Q: How does an antibody grip a mostly helical surface where positively charged arginines sit among leucines and a methionine? That is the problem posed by this site on small ribosomal subunit protein uS15 from Picrophilus torridus.

The target sequence is: MARMHTRKRGRSGSKRIEVRERPSWIQYSDDEIKEMIVKMRKQGMTKSMIGIRLRDQYAIPGTRPVLHMKLGQVLKENNLESDVPEDLQALIERYKRAMKHLSLNKHDMNNKRKAQLIMSKMLRLIRYYKRTSRLPQDWSLERVLQ

The starting antibody Fv is: VH: QVQLQESGPGLVKPSETLSLTCTVSGFSLILSQLHWVRQAPGKGLEWLGVIEGVVGTEYNTPFTSRLTISVDTSKNQFSLKLSSVTAADTAVYYCAREENLYLLHWGQGTLVTVSS VL: EIVLTQSPDFQSVTPKEKVTITCRASQSVSSHLHWYQQKPDQSPKLLIKHASTLVSGIPSRFSGSGSGTDFTLTINSLEAEDAATYYCQQDYSDIFTFGQGTKLEIK

Structure prediction before any mutation:
Amino acid sequence: MARMHTRKRGRSGSKRIEVRERPSWIQYSDDEIKEMIVKMRKQGMTKSMIGIRLRDQYAIPGTRPVLHMKLGQVLKENNLESDVPEDLQALIERYKRAMKHLSLNKHDMNNKRKAQLIMSKMLRLIRYYKRTSRLPQDWSLERVLQ
Amino acid sequence: QVQLQESGPGLVKPSETLSLTCTVSGFSLILSQLHWVRQAPGKGLEWLGVIEGVVGTEYNTPFTSRLTISVDTSKNQFSLKLSSVTAADTAVYYCAREENLYLLHWGQGTLVTVSS
Amino acid sequence: EIVLTQSPDFQSVTPKEKVTITCRASQSVSSHLHWYQQKPDQSPKLLIKHASTLVSGIPSRFSGSGSGTDFTLTINSLEAEDAATYYCQQDYSDIFTFGQGTKLEIK
């Protein structure tokens, strides 16, 4: 069984099995960094946005050099790897397909009705997830649908 | 910037249908949850129902047989129809926009009197 | 149906005093409770969202607390302009409900 990580070691060599030393300027513990990531995710930030925020605001170059874990793994441990719940993501994708079809076939009233029904299902599901704290209160469907 | 304005007749006869329209601006109807709330003279607020987008409705239990809420996206309006009205339906009617499960933006309200 | 019961129904109050209004839910609503102020001949105005979060632009003398079934709206130093009717509202159910209201008047 290979060890993937040790906190106190210097860094060199292959990405797959290297022990890497934590950058000395990082003033946050591993748990504090994980808590920051979870908080940002619950506020609706994507993995990319979280990575940029860690780098730009907190001087954390990435989760792999510091935590020896990918950002996705940190989120997975907290059941937050997906930006949105799976069923909501499926509805978003169905809606986008229906709207693309409608843009090409504006007179297709059956498809227009389907898009309206999908939108209503999304809005109801979003209310449920905000009510149960699975989505952040400031999460925006409009931003996702651009 | 967000605005809602109720309109409709101020007087409706018993047994007829009360019909009101809320004209909106500053937000997207199809991405919104839009509510009707009423207040009988000297009484408290009574939630009537909501429309989510264009077709998703939920009505308060006493009104499920009489209430219809609908949207007209071409006019930036959503509407209330309440059938078979009685004097008990006399109230100020408000439209309101939900933000994160609370009603942040309200119209001015319009008084509807049910009288012969 | 989730019934919200406010107490008191009416209170005559002196300026500068602390005022407490309660809202009790017939079942737990977690923190899904909001407070509104309604002055005569005006639309309701949101004061407190999610039990305890003060809405932007609302004076800091207003505060909210509670979770589950018991909630409190507090006005720490009553101003004359706070004479109004106050309502709680729950969103825990798909069917929203309001409390019956609490009317505050100035002595």

A: Arginine offers a charged tip that pairs with carboxylates, plus a flat face and hydrocarbon stem that nonpolar groups can cover. A binder has to balance these options. All structures and outcomes here are computed predictions, not measurements. Numbering is sequential along each chain; binder residues are marked heavy or light, and unmarked ones belong to the target.

At the start, heavy E52, heavy E58, heavy E98, light D91 and light D94 form salt bridges along R124, R127 and R131. Heavy V55 rests against Q116 and L117, and heavy L31 against M119 and E142.

Q: What happens with heavy I30T and heavy Q33H?

A: Predicted affinity is higher, and this candidate becomes the running best. Heavy H33 keeps the glutamine's contact with R127, adds packing against L123 and hydrogen bonds to that leucine's backbone. Heavy position 30 only grazes the target with either residue. The histidine seems the likelier contributor, though the substitutions are not separated.

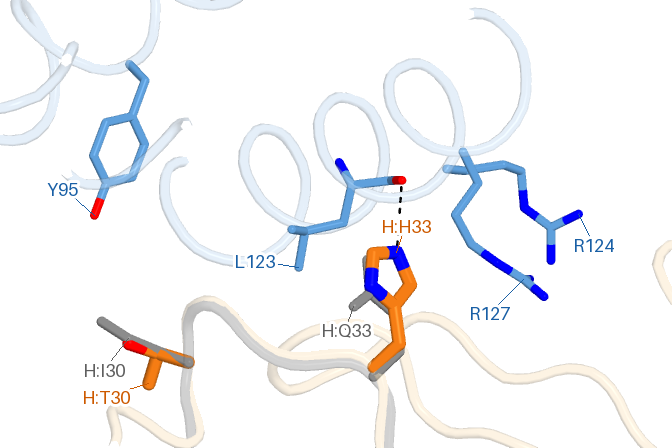
Heavy Q33H and heavy I30T near target Y95, L123, R124 and R127, with old side chains gray, new ones orange and target residues blue. In every panel, a dashed line is a polar contact in that particular model; the text goes by what most predictions agree on, which may be fewer bonds.

Q: And heavy E58W with light D91Q?

A: The candidate scores about level with the running best and is not kept. Heavy W58 lies against R124 in place of a salt bridge, while light Q91 gives up the salt bridge and backbone hydrogen bond to R131. The new packing may offset these losses, or those bonds may contribute little.

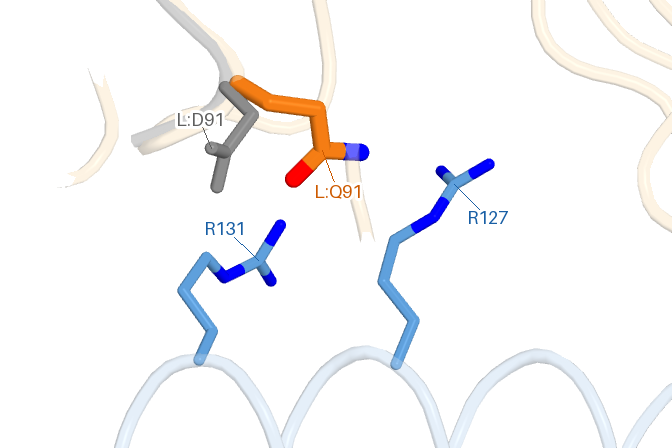
Light D91Q beside target R127 and R131.

Q: What about heavy L101D with light D94Q?

A: This is a far poorer predicted binder. In the running best, heavy L101 covers R127, K130 and R131, and light D94 pairs with R124 and R131. The candidate cannot be placed reliably on the target, so its contacts are unknown. Losing the nonpolar cover, the charge pairing or both could be responsible.

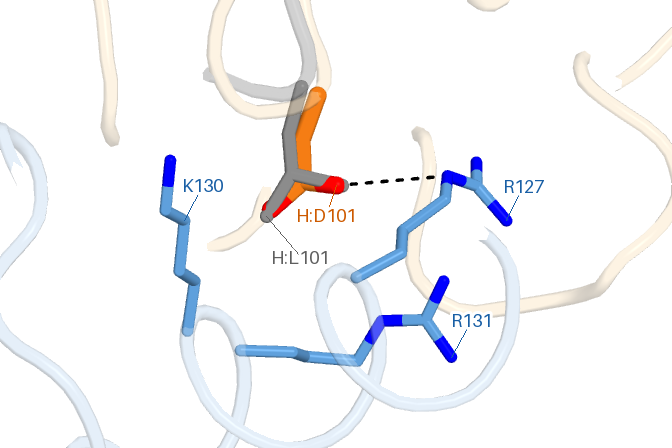
Heavy L101D with target R127, K130 and R131.

Q: How do heavy L31F and light D94E fare?

A: They probably lower predicted affinity, and neither is kept. Heavy F31 reaches beyond M119 and E142 to L141 and L145. However, light E94 holds R124 without the bridge to R131, and heavy V54 and heavy V55 leave Q116. Wider contact in one place may not repay losses elsewhere.

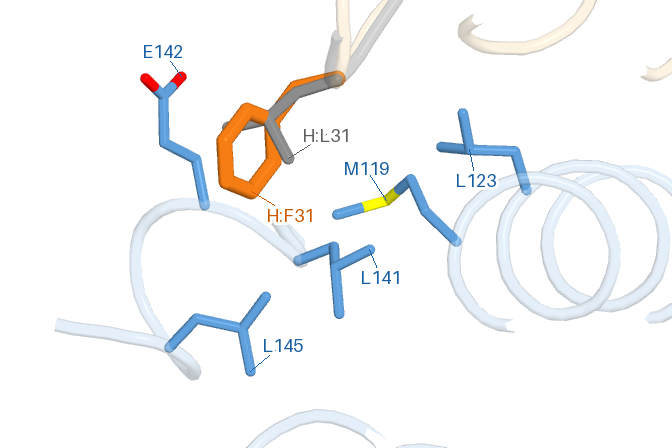
Heavy L31F among target M119, L123, L141, E142 and L145.

Q: What does light F96H do alone?

A: Predicted affinity is essentially unchanged, so the phenylalanine stays. Its ring rests on R127, which the histidine hardly reaches. Heavy H33 and heavy E98 also stop packing there, and the contacts do not explain why this costs so little.

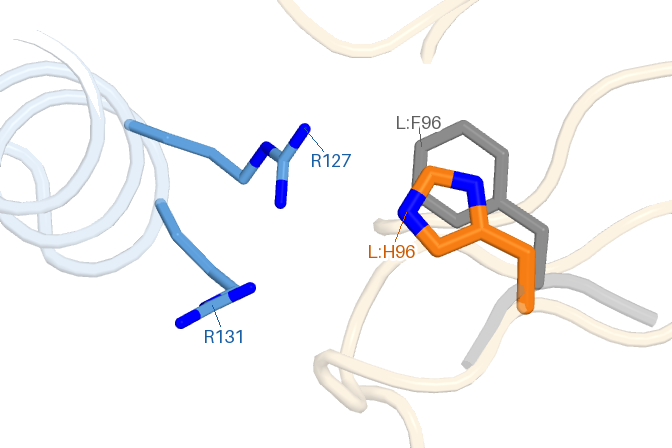
Light F96H near target R127 and R131.

Q: And heavy H33F together with heavy N100Y?

A: The pair scores about the same as the running best, which stands. Heavy F33 still touches L123 and R127 but cannot make the histidine's hydrogen bond. Heavy Y100 trades hydrogen bonds with K130 and the Q137 backbone for packing against I126, R127 and K130. Aromatic surface plausibly compensates for the polar contacts.

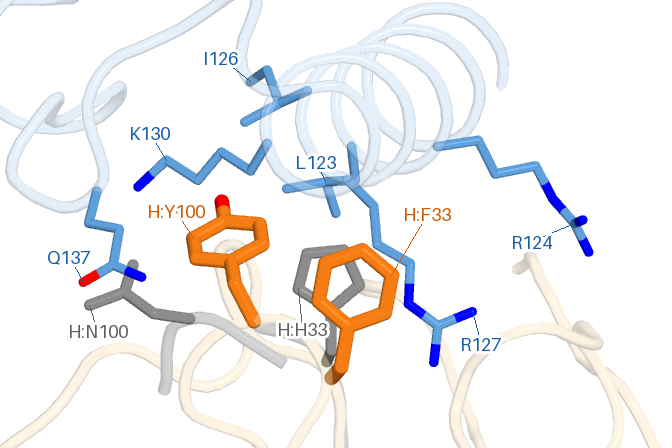
Heavy N100Y and heavy H33F with target L123, I126, R127, K130 and Q137.

Q: What follows from heavy V55K?

A: It is predicted to weaken binding. The valine's packing against Q116 and L117 disappears, and the lysine makes a backbone hydrogen bond to S120 instead. This patch seems to suit a compact nonpolar group more than a long cation, especially on an already positive helix.

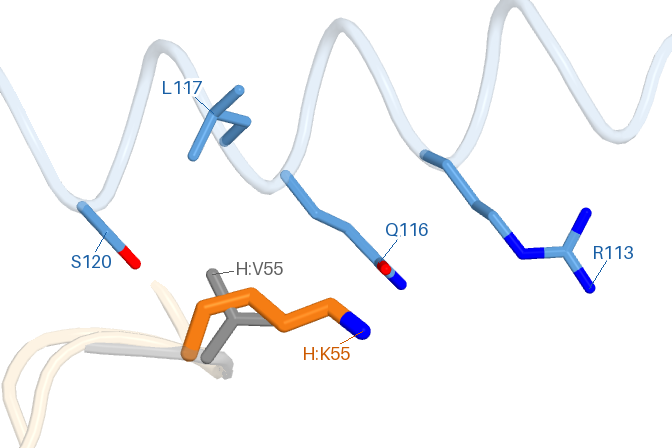
Heavy V55K beside target R113, Q116, L117 and S120.

Q: What about heavy V55G with light H32S?

A: Predicted affinity is far lower. Heavy G55, lacking a side chain, has no stable hold on the target. Light S32 only brushes R131, where the histidine both packed and hydrogen bonded to the backbone. Heavy E52 also loses its bridge to R124. Trimming both ends of the interface may loosen its middle.

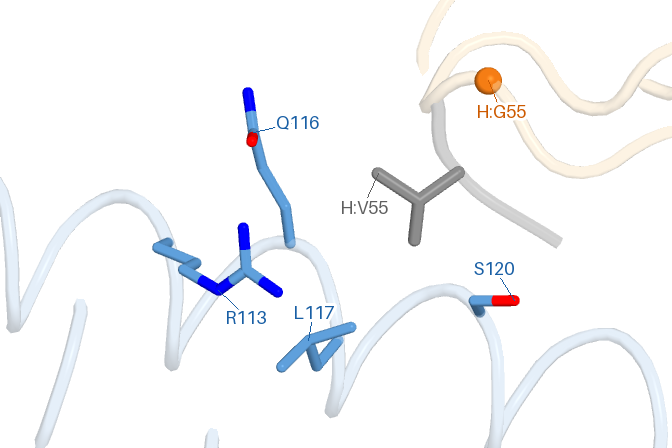
Heavy V55G beside target R113, Q116, L117 and S120.

Q: And if light H32S comes with heavy E98L?

A: That candidate scores below the running best. The hold of light H32 on R131 is lost again, and heavy L98 cannot replace the glutamate's salt bridge to R127. Heavy N100 also drops its hydrogen bonds to K130 and Q137. Either substitution could account for the decline.

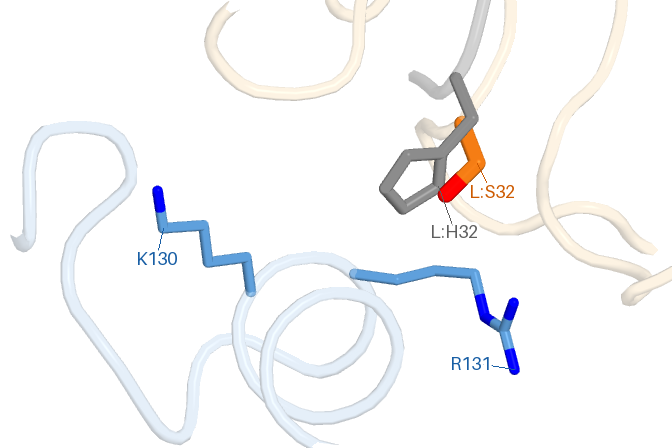
Light H32S near target K130 and R131.

Q: How does heavy H33Q with heavy E52Y compare?

A: It is a poorer predicted binder. Heavy Y52 exchanges salt bridges to R124 and R127 for packing along S120, L123, R124 and R127, with hydrogen bonds to S120 and R127. Heavy Q33 loses the histidine's grip on L123 and R127. That reversion may be the cost, but the tyrosine's own effect is unresolved.

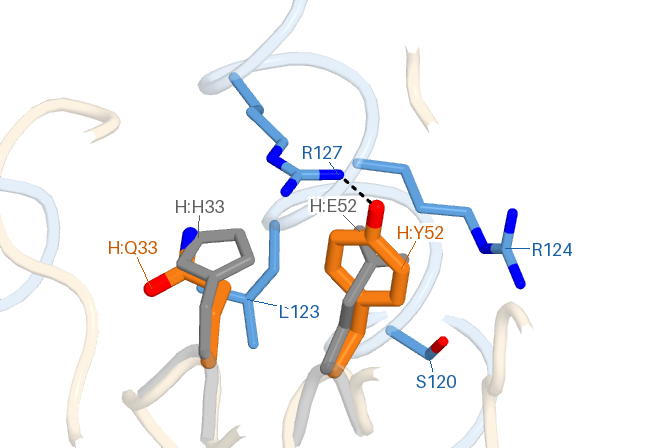
Heavy E52Y and heavy H33Q with target S120, L123, R124 and R127.

Q: What does heavy E52F do?

A: Predicted affinity is slightly higher, making this the new running best. The ring lies across L123, R124 and R127 in place of the glutamate's charge pairing, and light D94 switches a salt bridge from R124 to R127. Covering the leucine and the arginines appears to be worth a little more than an acid here.

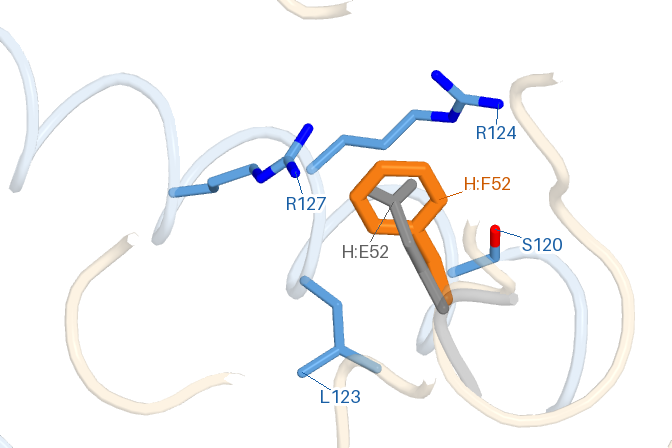
Heavy E52F against target S120, L123, R124 and R127.

Q: And heavy H33M with light Y92Q?

A: Together they are predicted to strengthen binding, and both enter the running best. Heavy M33 keeps contact with R127 but gives up L123, while heavy F52 gains packing against S120. Light position 92 only skims R131 before and after. These contacts do not clearly explain the gain, and neither substitution can take sole credit.

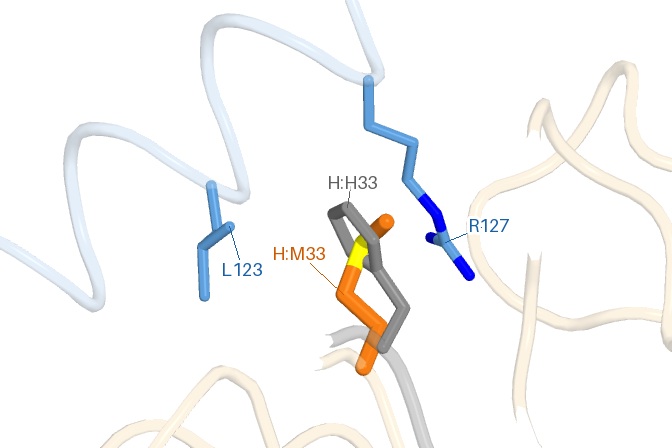
Heavy H33M near target L123 and R127.

Q: What comes of light F96W?

A: There is no real change in predicted affinity, and it is not carried forward. Tryptophan sits against R127 as phenylalanine does, and heavy M33 picks up L123. The larger ring apparently adds little.

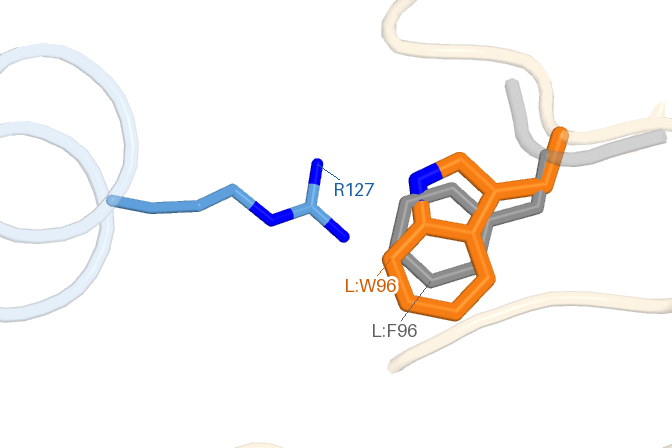
Light F96W beside target R127.

Q: How about heavy T57E with heavy L101W?

A: This candidate scores slightly below the running best. Heavy E57 loses the threonine's backbone hydrogen bond to R124. Heavy W101 still covers R127 and R131 and bonds to the R127 backbone, but leaves K130, as does heavy N100. The bulky ring may disturb its loop, though its effect is not isolated.

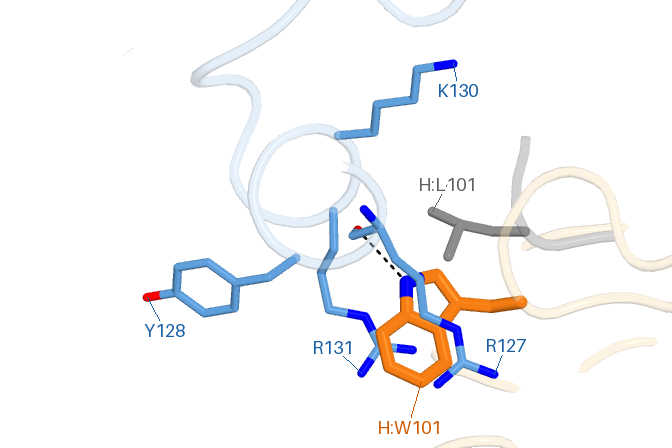
Heavy L101W among target R127, Y128, K130 and R131.

Q: And heavy F52E with heavy E98Q?

A: Predicted affinity is lower. Heavy E52 regains salt bridges to R124 and R127 but loses much of the ring's packing, and heavy Q98 gives up the charge pair with R127. Since glutamate and phenylalanine differ only slightly in the earlier comparison, neutralizing heavy E98 probably adds to the loss.

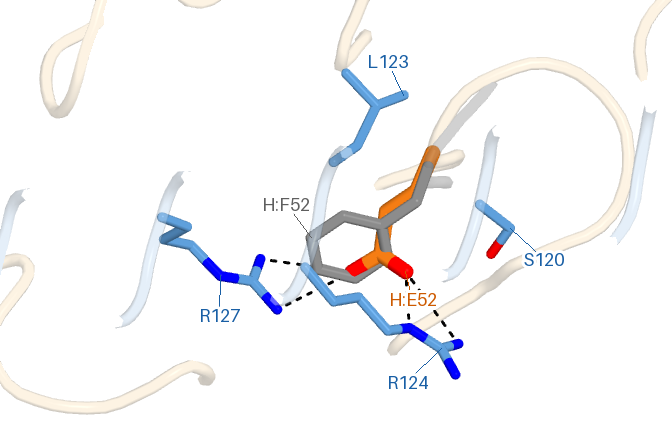
Heavy F52E with target S120, L123, R124 and R127.

Q: Which design is best overall?

A: The one carrying heavy I30T, heavy Q33M, heavy E52F and light Y92Q. It is a far better predicted binder than the start, with a confidently modelled interface.

Its sequence is: VH: QVQLQESGPGLVKPSETLSLTCTVSGFSLTLSMLHWVRQAPGKGLEWLGVIFGVVGTEYNTPFTSRLTISVDTSKNQFSLKLSSVTAADTAVYYCAREENLYLLHWGQGTLVTVSS VL: EIVLTQSPDFQSVTPKEKVTITCRASQSVSSHLHWYQQKPDQSPKLLIKHASTLVSGIPSRFSGSGSGTDFTLTINSLEAEDAATYYCQQDQSDIFTFGQGTKLEIK

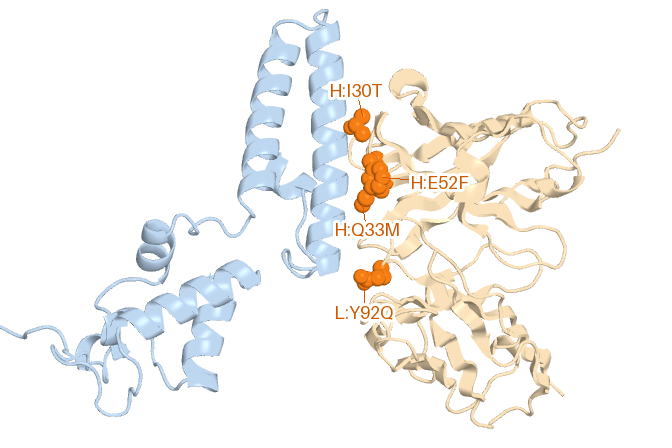
The whole final complex, with the target pale blue, the binder pale orange and side chains that differ from the start as orange spheres.

Q: So what does this target want from a binder?

A: The predictions favor nonpolar cover over L123, R124 and R127, with acids nearby. Phenylalanine at heavy 52 has a slight edge over glutamate, and a compact hydrophobe such as heavy V55 suits Q116 and L117. Paired substitutions suggest, less directly, methionine at heavy 33, leucine at heavy 101, carboxylates at heavy 98 and light 94 for R127 and R131, and histidine at light 32 against R131. Light 96 accepts several rings, and the acids at heavy 58 and light 91 appear replaceable together.

The predictions disfavor lysine at heavy 55, and combinations that shrink heavy 55 or light 32, neutralize heavy 98, or put charge at heavy 101 while removing it from light 94. On this positive surface, where an acid sits seems to matter more than how many the binder carries.